# Reading an antibody interface with KhpA, one substitution at a time

The target is the RNA-binding protein KhpA from Lactobacillaceae: MTSIDGLINKIISPLVDYPKDIEISHNESDRFMEYHLKLNEEDIGRIIGKHGHVIQTIRTIVYSVPVEGQKKARLIVDDGKQ

The starting binder is an antibody Fv: VH: QVQLQESGPGLVKPSETLSLTCTVSGFSLDPNFLHWVRQAPGKGLEWLGVIFGEEFTNYNTPFTSRLTISVDTSKNQFSLKLSSVTAADTAVYYCARDDFEAIDHWGQGTLVTVSS VL: EIVLTQSPDFQSVTPKEKVTITCRASQSVGTRLHWYQQKPDQSPKLLIKHASTLASGIPSRFSGSGSGTDFTLTINSLEAEDAATYYCQQGQILPSTFGQGTKLEIK

Modelled complex:
Amino acid sequence: MTSIDGLINKIISPLVDYPKDIEISHNESDRFMEYHLKLNEEDIGRIIGKHGHVIQTIRTIVYSVPVEGQKKARLIVDDGKQ
Amino acid sequence: QVQLQESGPGLVKPSETLSLTCTVSGFSLDPNFLHWVRQAPGKGLEWLGVIFGEEFTNYNTPFTSRLTISVDTSKNQFSLKLSSVTAADTAVYYCARDDFEAIDHWGQGTLVTVSS
Amino acid sequence: EIVLTQSPDFQSVTPKEKVTITCRASQSVGTRLHWYQQKPDQSPKLLIKHASTLASGIPSRFSGSGSGTDFTLTINSLEAEDAATYYCQQGQILPSTFGQGTKLEIK
């Protein structure tokens, strides 16, 4: 089985200034398999703006993941407020 | 200087397995999306599938039971196997690279004819 | 599966004229809609990525627009070398899909 967390990291790492601050996790709720991507605050604006198409590619991968119980996978880009 | 080159037999008998290899240069197979697309004579482009890393694959729905895409990074190659072929599988087959945004480089294509 | 329907299927065009080709998606693909040019006996070549961004090395007479379900490829002043078949492709949802193609010929 492909590690989707690992794939996300492989795509995003070359694009950030603080790759050691990347955190990728996933959890399952009643309606979703949620993939969480947390970046250093200084990387967030650059990634959303300059590399927005790469984020959309990551969403395409995440949405392709089969999920039990007709749940849908989704990507959440965390803004660092934790 | 990104290049992709398809190779394999041009003639395959019905019910057998079509096997093609794409040899690449000028980029690393990992991390890139690697696609196979085909085009039947006189027809449009048909997306077959994609591989990323050695493990993520997605295949177009009609082919999920017959298609396997794999990568050999040590040889700079990725491959297509399509089992149980019929005349409907006669097409030019292209391998292609996707840089996370779009398919930006294509091989030259190779015609595969399925015939007795 | 997302169906992409191009219009027209075929168009014969006089050099220097403006040409417009459309691509309609059966559901939203955001801006992840790409255009390819394929000349006879050649591989496809990327023209426009993400609806409106010109690919490297592509002449500025080509442009693209649209989002969601309705997209347009425009050739502002057609040249003889632009005789080809044009395909749209969506990369938003796997499996990816292509439109059926639009063939342009020169009058």

HC and LC mark the antibody's heavy and light chains, and residues without either label belong to KhpA. Numbering runs sequentially along each chain rather than following an antibody scheme.

The site is largely helical. Its hydrophobic residues L7, I11 and I61 meet a group of phenylalanines: HC F33, HC F52, HC F56 and HC F100. Nearby, K10 forms a salt bridge with HC D30. The light chain faces a more polar stretch made up of H53, Q56, T57, T60 and S64.

All structures here are computed, so read every effect on binding as a prediction rather than a measurement. Each mutant is made from, and compared with, the best design so far, called the template.

## 1. LC Q92N

Q: What does shortening a CDR-L3 amide side chain with LC Q92N do?

A: Predicted affinity stays about the same. LC Q92 hydrogen-bonds to T60 through its backbone, and asparagine keeps that bond, which probably explains why the lost length matters little. The template stays as it is.

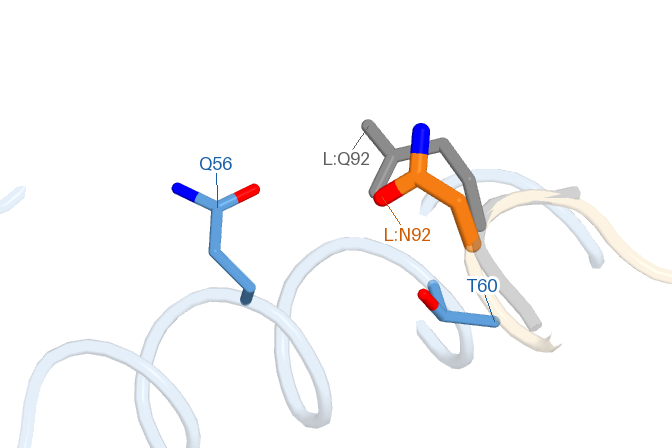
LC Q92N, with the old side chain in gray, the new one in orange and target residues Q56 and T60 in blue. Dashes in these pictures mark polar contacts in a single prediction; the discussion ignores those that don't recur across predictions.

## 2. LC R32L

Q: How does LC R32L, which makes a charged CDR-L1 residue hydrophobic, fare?

A: The mutant is a poorer predicted binder and is set aside. Arginine lies against Q56 and T57 and hydrogen-bonds to T57 and the backbone of H53. Leucine's side chain cannot form such bonds, a plausible cost, although the mutant's placement is too uncertain to show its contacts.

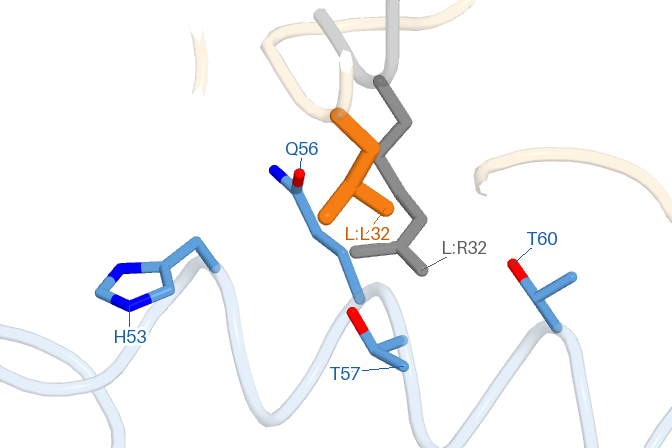
LC R32L beside target residues H53, Q56, T57 and T60.

## 3. HC F33W

Q: What follows when HC F33W enlarges an aromatic ring in CDR-H1?

A: Predicted affinity falls sharply, so phenylalanine stays. Its ring rests on T57 and I61, whereas the tryptophan mutant has no reliable modeled position on the target. The larger indole may need more room than this spot offers.

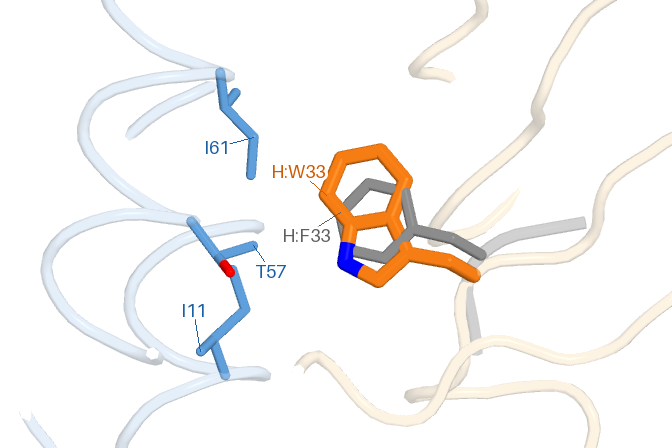
HC F33W with target residues I11, T57 and I61.

## 4. HC F100N

Q: What is the effect of HC F100N, which trades a CDR-H3 ring for a small amide?

A: The calculation strongly disfavors it, and it is dropped. HC F100 presses against I11 and T57 while its backbone hydrogen-bonds to T57. Asparagine's contacts cannot be assigned with confidence, but a short polar group is probably a poor replacement for that broad hydrophobic surface.

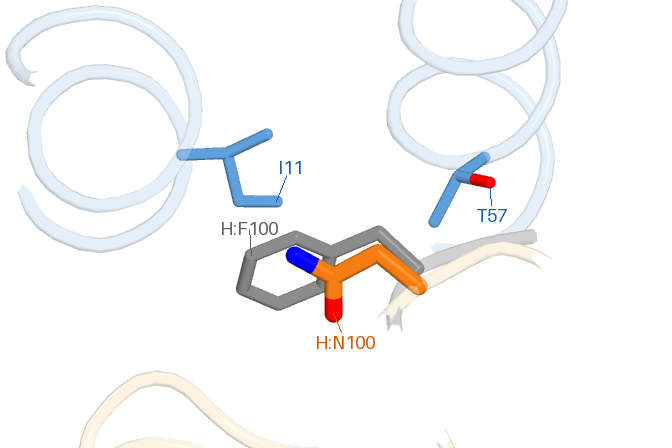
HC F100N near target residues I11 and T57.

## 5. HC F56M

Q: How does a flexible chain compare with a ring in the CDR-H2 substitution HC F56M?

A: Predicted affinity falls, and the template keeps phenylalanine. The ring touches both L7 and I61, while methionine's arrangement is unresolved. Since both residues are hydrophobic, the ring's shape or rigidity may be what matters.

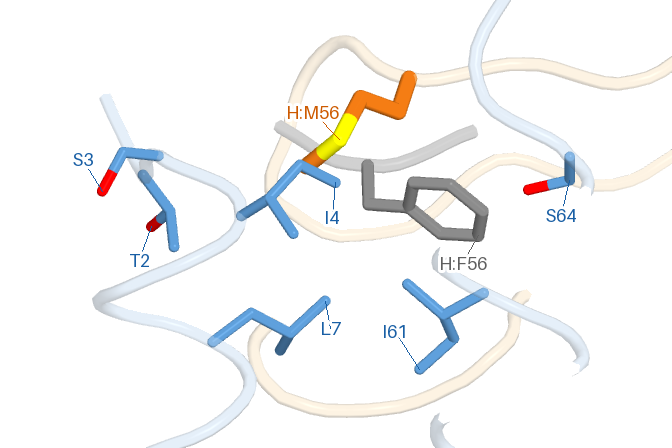
HC F56M among target residues including L7, I61 and S64.

## 6. LC Q92L

Q: What happens when LC Q92L makes this CDR-L3 side chain nonpolar?

A: The calculation has no clear preference, so glutamine remains. Leucine preserves the backbone hydrogen bond to T60, and although LC L94 loses its packing against S64, there is no evident net cost. The side-chain amide appears dispensable here.

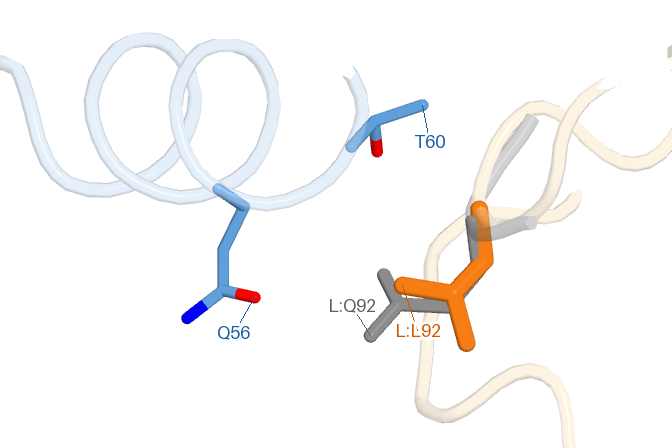
LC Q92L next to target residues Q56 and T60.

## 7. HC P31K

Q: What comes of HC P31K, which replaces a CDR-H1 proline with lysine?

A: The mutant is a better predicted binder and becomes the template. Proline leans on K10, whereas lysine makes no persistent contact with the target. HC D30 also loses its packing and salt bridge with K10, so the contacts do not explain the gain. Removing proline's backbone constraint might let the loop settle more comfortably, but that is conjecture.

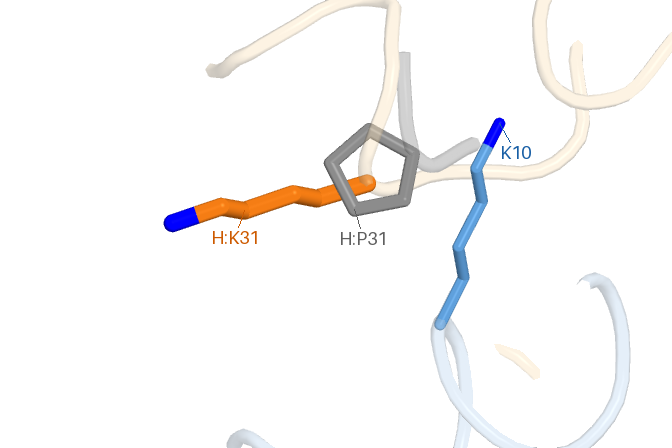
HC P31K alongside target residue K10.

## 8. LC I93Q

Q: How does the template respond to a more polar CDR-L3 residue, LC I93Q?

A: Its predicted affinity is essentially unchanged, and the substitution is not kept. Isoleucine and glutamine each only graze T60, so there is probably little interaction to gain or lose.

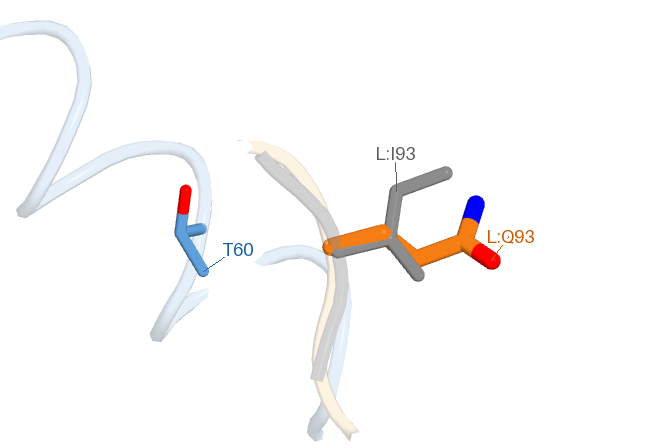
LC I93Q with target residue T60.

## 9. LC Q92Y

Q: What does LC Q92Y, which places an aromatic ring in CDR-L3, do?

A: It is disfavored by the calculation and left behind. The backbone hydrogen bond to T60 survives, but LC R32 no longer rests against T57. Because asparagine and leucine are tolerated at this position, tyrosine's greater bulk may be disturbing its neighbors.

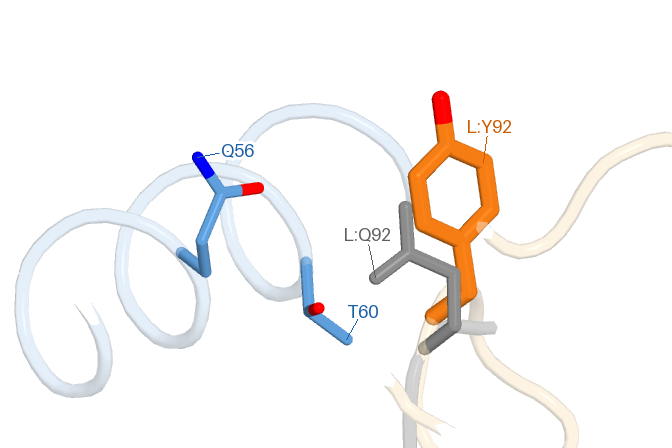
LC Q92Y near target residues Q56 and T60.

## 10. HC F33R

Q: What results when HC F33R brings a positive charge into CDR-H1?

A: The mutant is a far poorer predicted binder and is discarded. In the current template, phenylalanine contacts I11, T57 and I61. No dependable arrangement emerges for arginine, whose length and charge both seem ill suited to this mostly nonpolar patch.

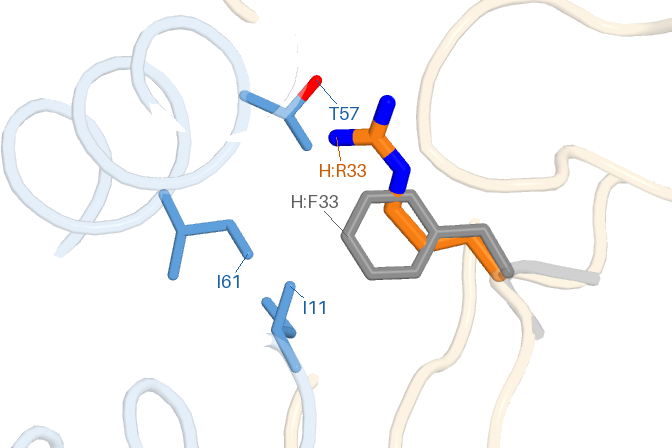
HC F33R laid onto the template's pose, with target residues I11, T57 and I61.

## 11. LC T31L

Q: What difference does LC T31L, a larger and more hydrophobic CDR-L1 residue, make?

A: Predicted affinity holds level, and the template is retained. Neither threonine nor leucine engages the target consistently. Extra hydrophobic surface presumably offers little when it has nothing to settle against.

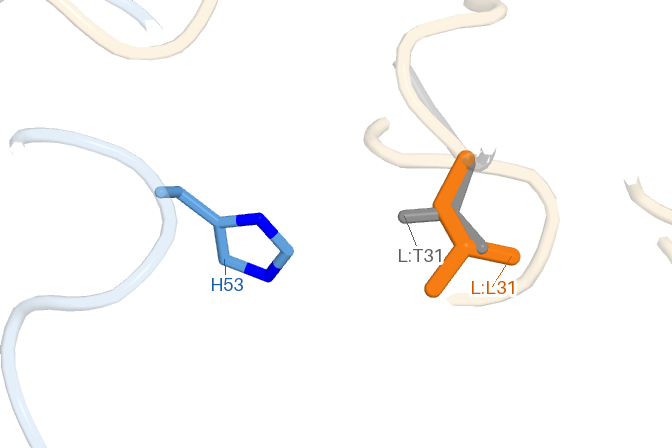
LC T31L shown with target residue H53.

## 12. HC E101H

Q: How does HC E101H, which exchanges a CDR-H3 carboxylate for an imidazole, turn out?

A: There is a steep fall in predicted affinity, so glutamate stays. HC E101 lies against H53, while the histidine mutant cannot be placed reliably. A carboxylate can accept a hydrogen bond from H53 and attract it if protonated, which may make glutamate the more suitable partner.

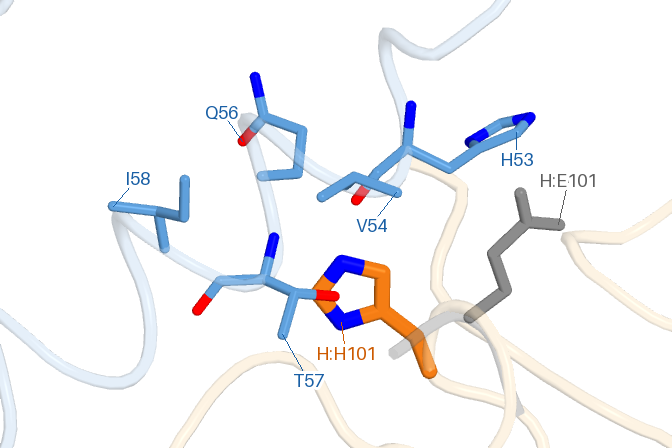
HC E101H laid onto the template's pose, with target residues H53, V54, Q56, T57 and I58.

## 13. LC G91F

Q: What happens when LC G91F adds a ring where CDR-L3 has no side chain?

A: Predicted affinity rises, and the substitution joins HC P31K in the template. Glycine offers only a backbone hydrogen bond to T60. Phenylalanine keeps that bond and also packs against T60, whose methyl group gives it some nonpolar surface. This added packing is the likely source of the gain.

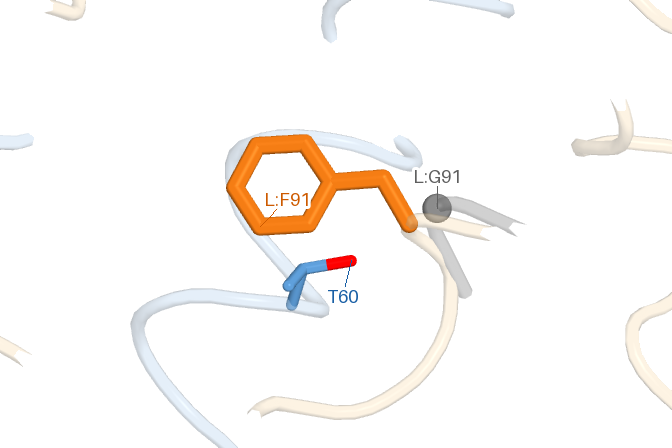
LC G91F beside target residue T60.

## 14. HC F33Y

Q: What is the effect of adding a hydroxyl to the CDR-H1 ring through HC F33Y?

A: The mutant is heavily disfavored by the calculation and is not carried forward. Phenylalanine sits against T57 and I61, and tyrosine's contacts remain uncertain. Together with the tryptophan and arginine results, this suggests a space with little tolerance for extra size or polarity.

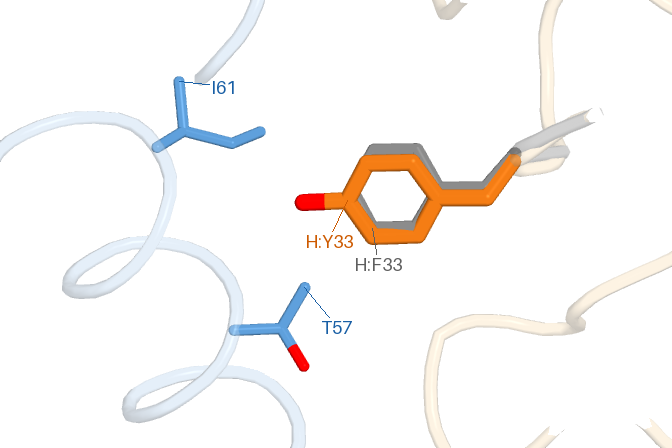
HC F33Y laid onto the template's pose, with target residues T57 and I61.

## 15. LC R32Q

Q: How does LC R32Q, which removes a CDR-L1 charge but stays polar, compare?

A: It is a comparable predicted binder, so the template keeps arginine. Glutamine still touches Q56 but gives up the packing and hydrogen bond with T57. Also lost are the packing of HC E101 against H53, the hydrogen bond from LC H50 to H53, and the packing of LC F91 against T60. The contacts do not explain why this costs so little. Leucine's result in an earlier template hints that polarity matters more here than charge.

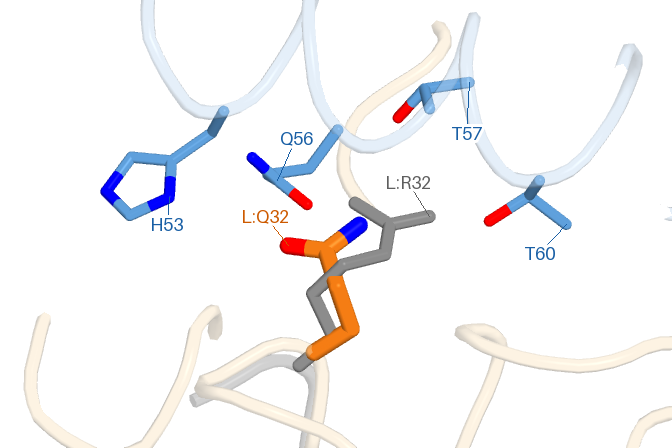
LC R32Q with target residues H53, Q56, T57 and T60.

## 16. LC L94A

Q: What follows when LC L94A trims a CDR-L3 side chain to a methyl group?

A: The result is a much poorer predicted binder, and leucine is retained. Leucine packs against T60 and S64, whereas alanine scarcely reaches either. Close packing appears to matter even against polar residues.

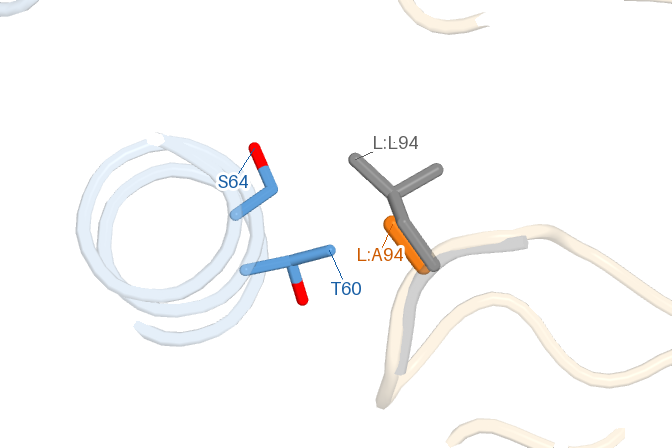
LC L94A near target residues T60 and S64.

## 17. HC F33L

Q: What comes of HC F33L, which replaces the CDR-H1 ring with a branched aliphatic chain?

A: Predicted affinity rises greatly, and the mutant becomes the template. Leucine keeps the contact with I61 but not the one with T57. Elsewhere, HC K31 gains a hydrogen bond to the backbone of P14, HC F52 meets P14, and HC E55 settles against K10. Meanwhile HC F52 leaves L7, and LC H50 loses its hydrogen bond to H53.

A smaller nonpolar residue may let the heavy-chain loops seat differently on the target. That reading also fits the results for tryptophan, arginine and tyrosine, all of which reach farther than phenylalanine and carry polar groups.

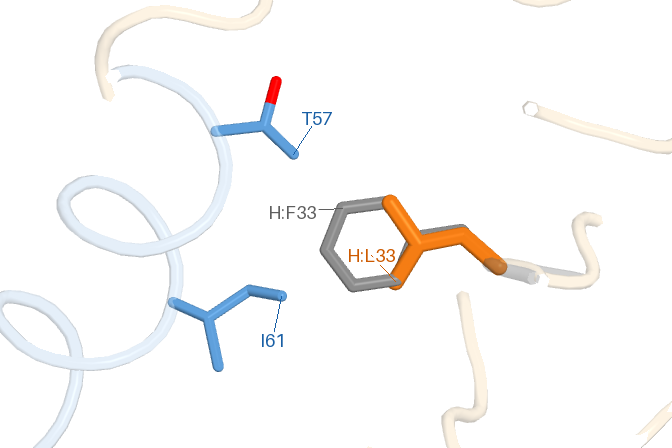
HC F33L with the previous binder laid onto the new pose, beside target residues T57 and I61.

## The resulting design

The best design overall carries HC P31K/F33L and LC G91F. It is a far better predicted binder than the start, and its interface is modeled with confidence.

Its sequence is: VH: QVQLQESGPGLVKPSETLSLTCTVSGFSLDKNLLHWVRQAPGKGLEWLGVIFGEEFTNYNTPFTSRLTISVDTSKNQFSLKLSSVTAADTAVYYCARDDFEAIDHWGQGTLVTVSS VL: EIVLTQSPDFQSVTPKEKVTITCRASQSVGTRLHWYQQKPDQSPKLLIKHASTLASGIPSRFSGSGSGTDFTLTINSLEAEDAATYYCQQFQILPSTFGQGTKLEIK

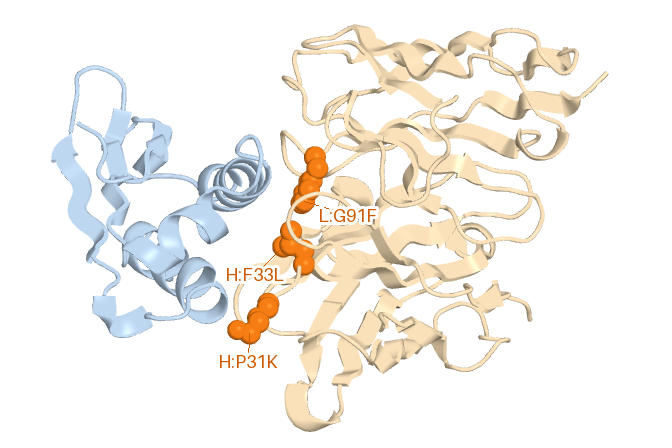
The whole final complex, with KhpA in pale blue, the binder in pale orange and the side chains of HC P31K/F33L and LC G91F as orange spheres.

## What KhpA wants from a binder

The predictions favor a hydrophobic center supplied by the heavy chain. In the final model, HC F100 covers I11, L15, V54, T57 and I58, while HC F56 spans L7 and I61. Each ring is favored over the one alternative tried. HC F52 contacts I11, P14 and L15, though no mutant tests it. At HC position 33, facing I61, the preference is for a compact nonpolar leucine.

Along the polar stretch, the calculation favors HC E101 against H53, a hydrogen-bonding arginine or glutamine at LC position 32, and substantial hydrophobic side chains at LC F91 and LC L94 around T60. Lysine is preferred to proline at HC position 31, for reasons that remain unclear. HC E55 ends up hydrogen-bonded to T2 and salt-bridged to K10, but its contribution is not isolated.

LC positions 31 and 93 appear tolerant, as does LC position 92 with moderately sized side chains. The predictions argue against tyrosine at LC position 92, leucine at LC position 32, histidine at HC position 101 and methionine at HC position 56. They also strongly disfavor a small polar residue in place of HC F100, trimming LC L94, and large or polar side chains at HC position 33.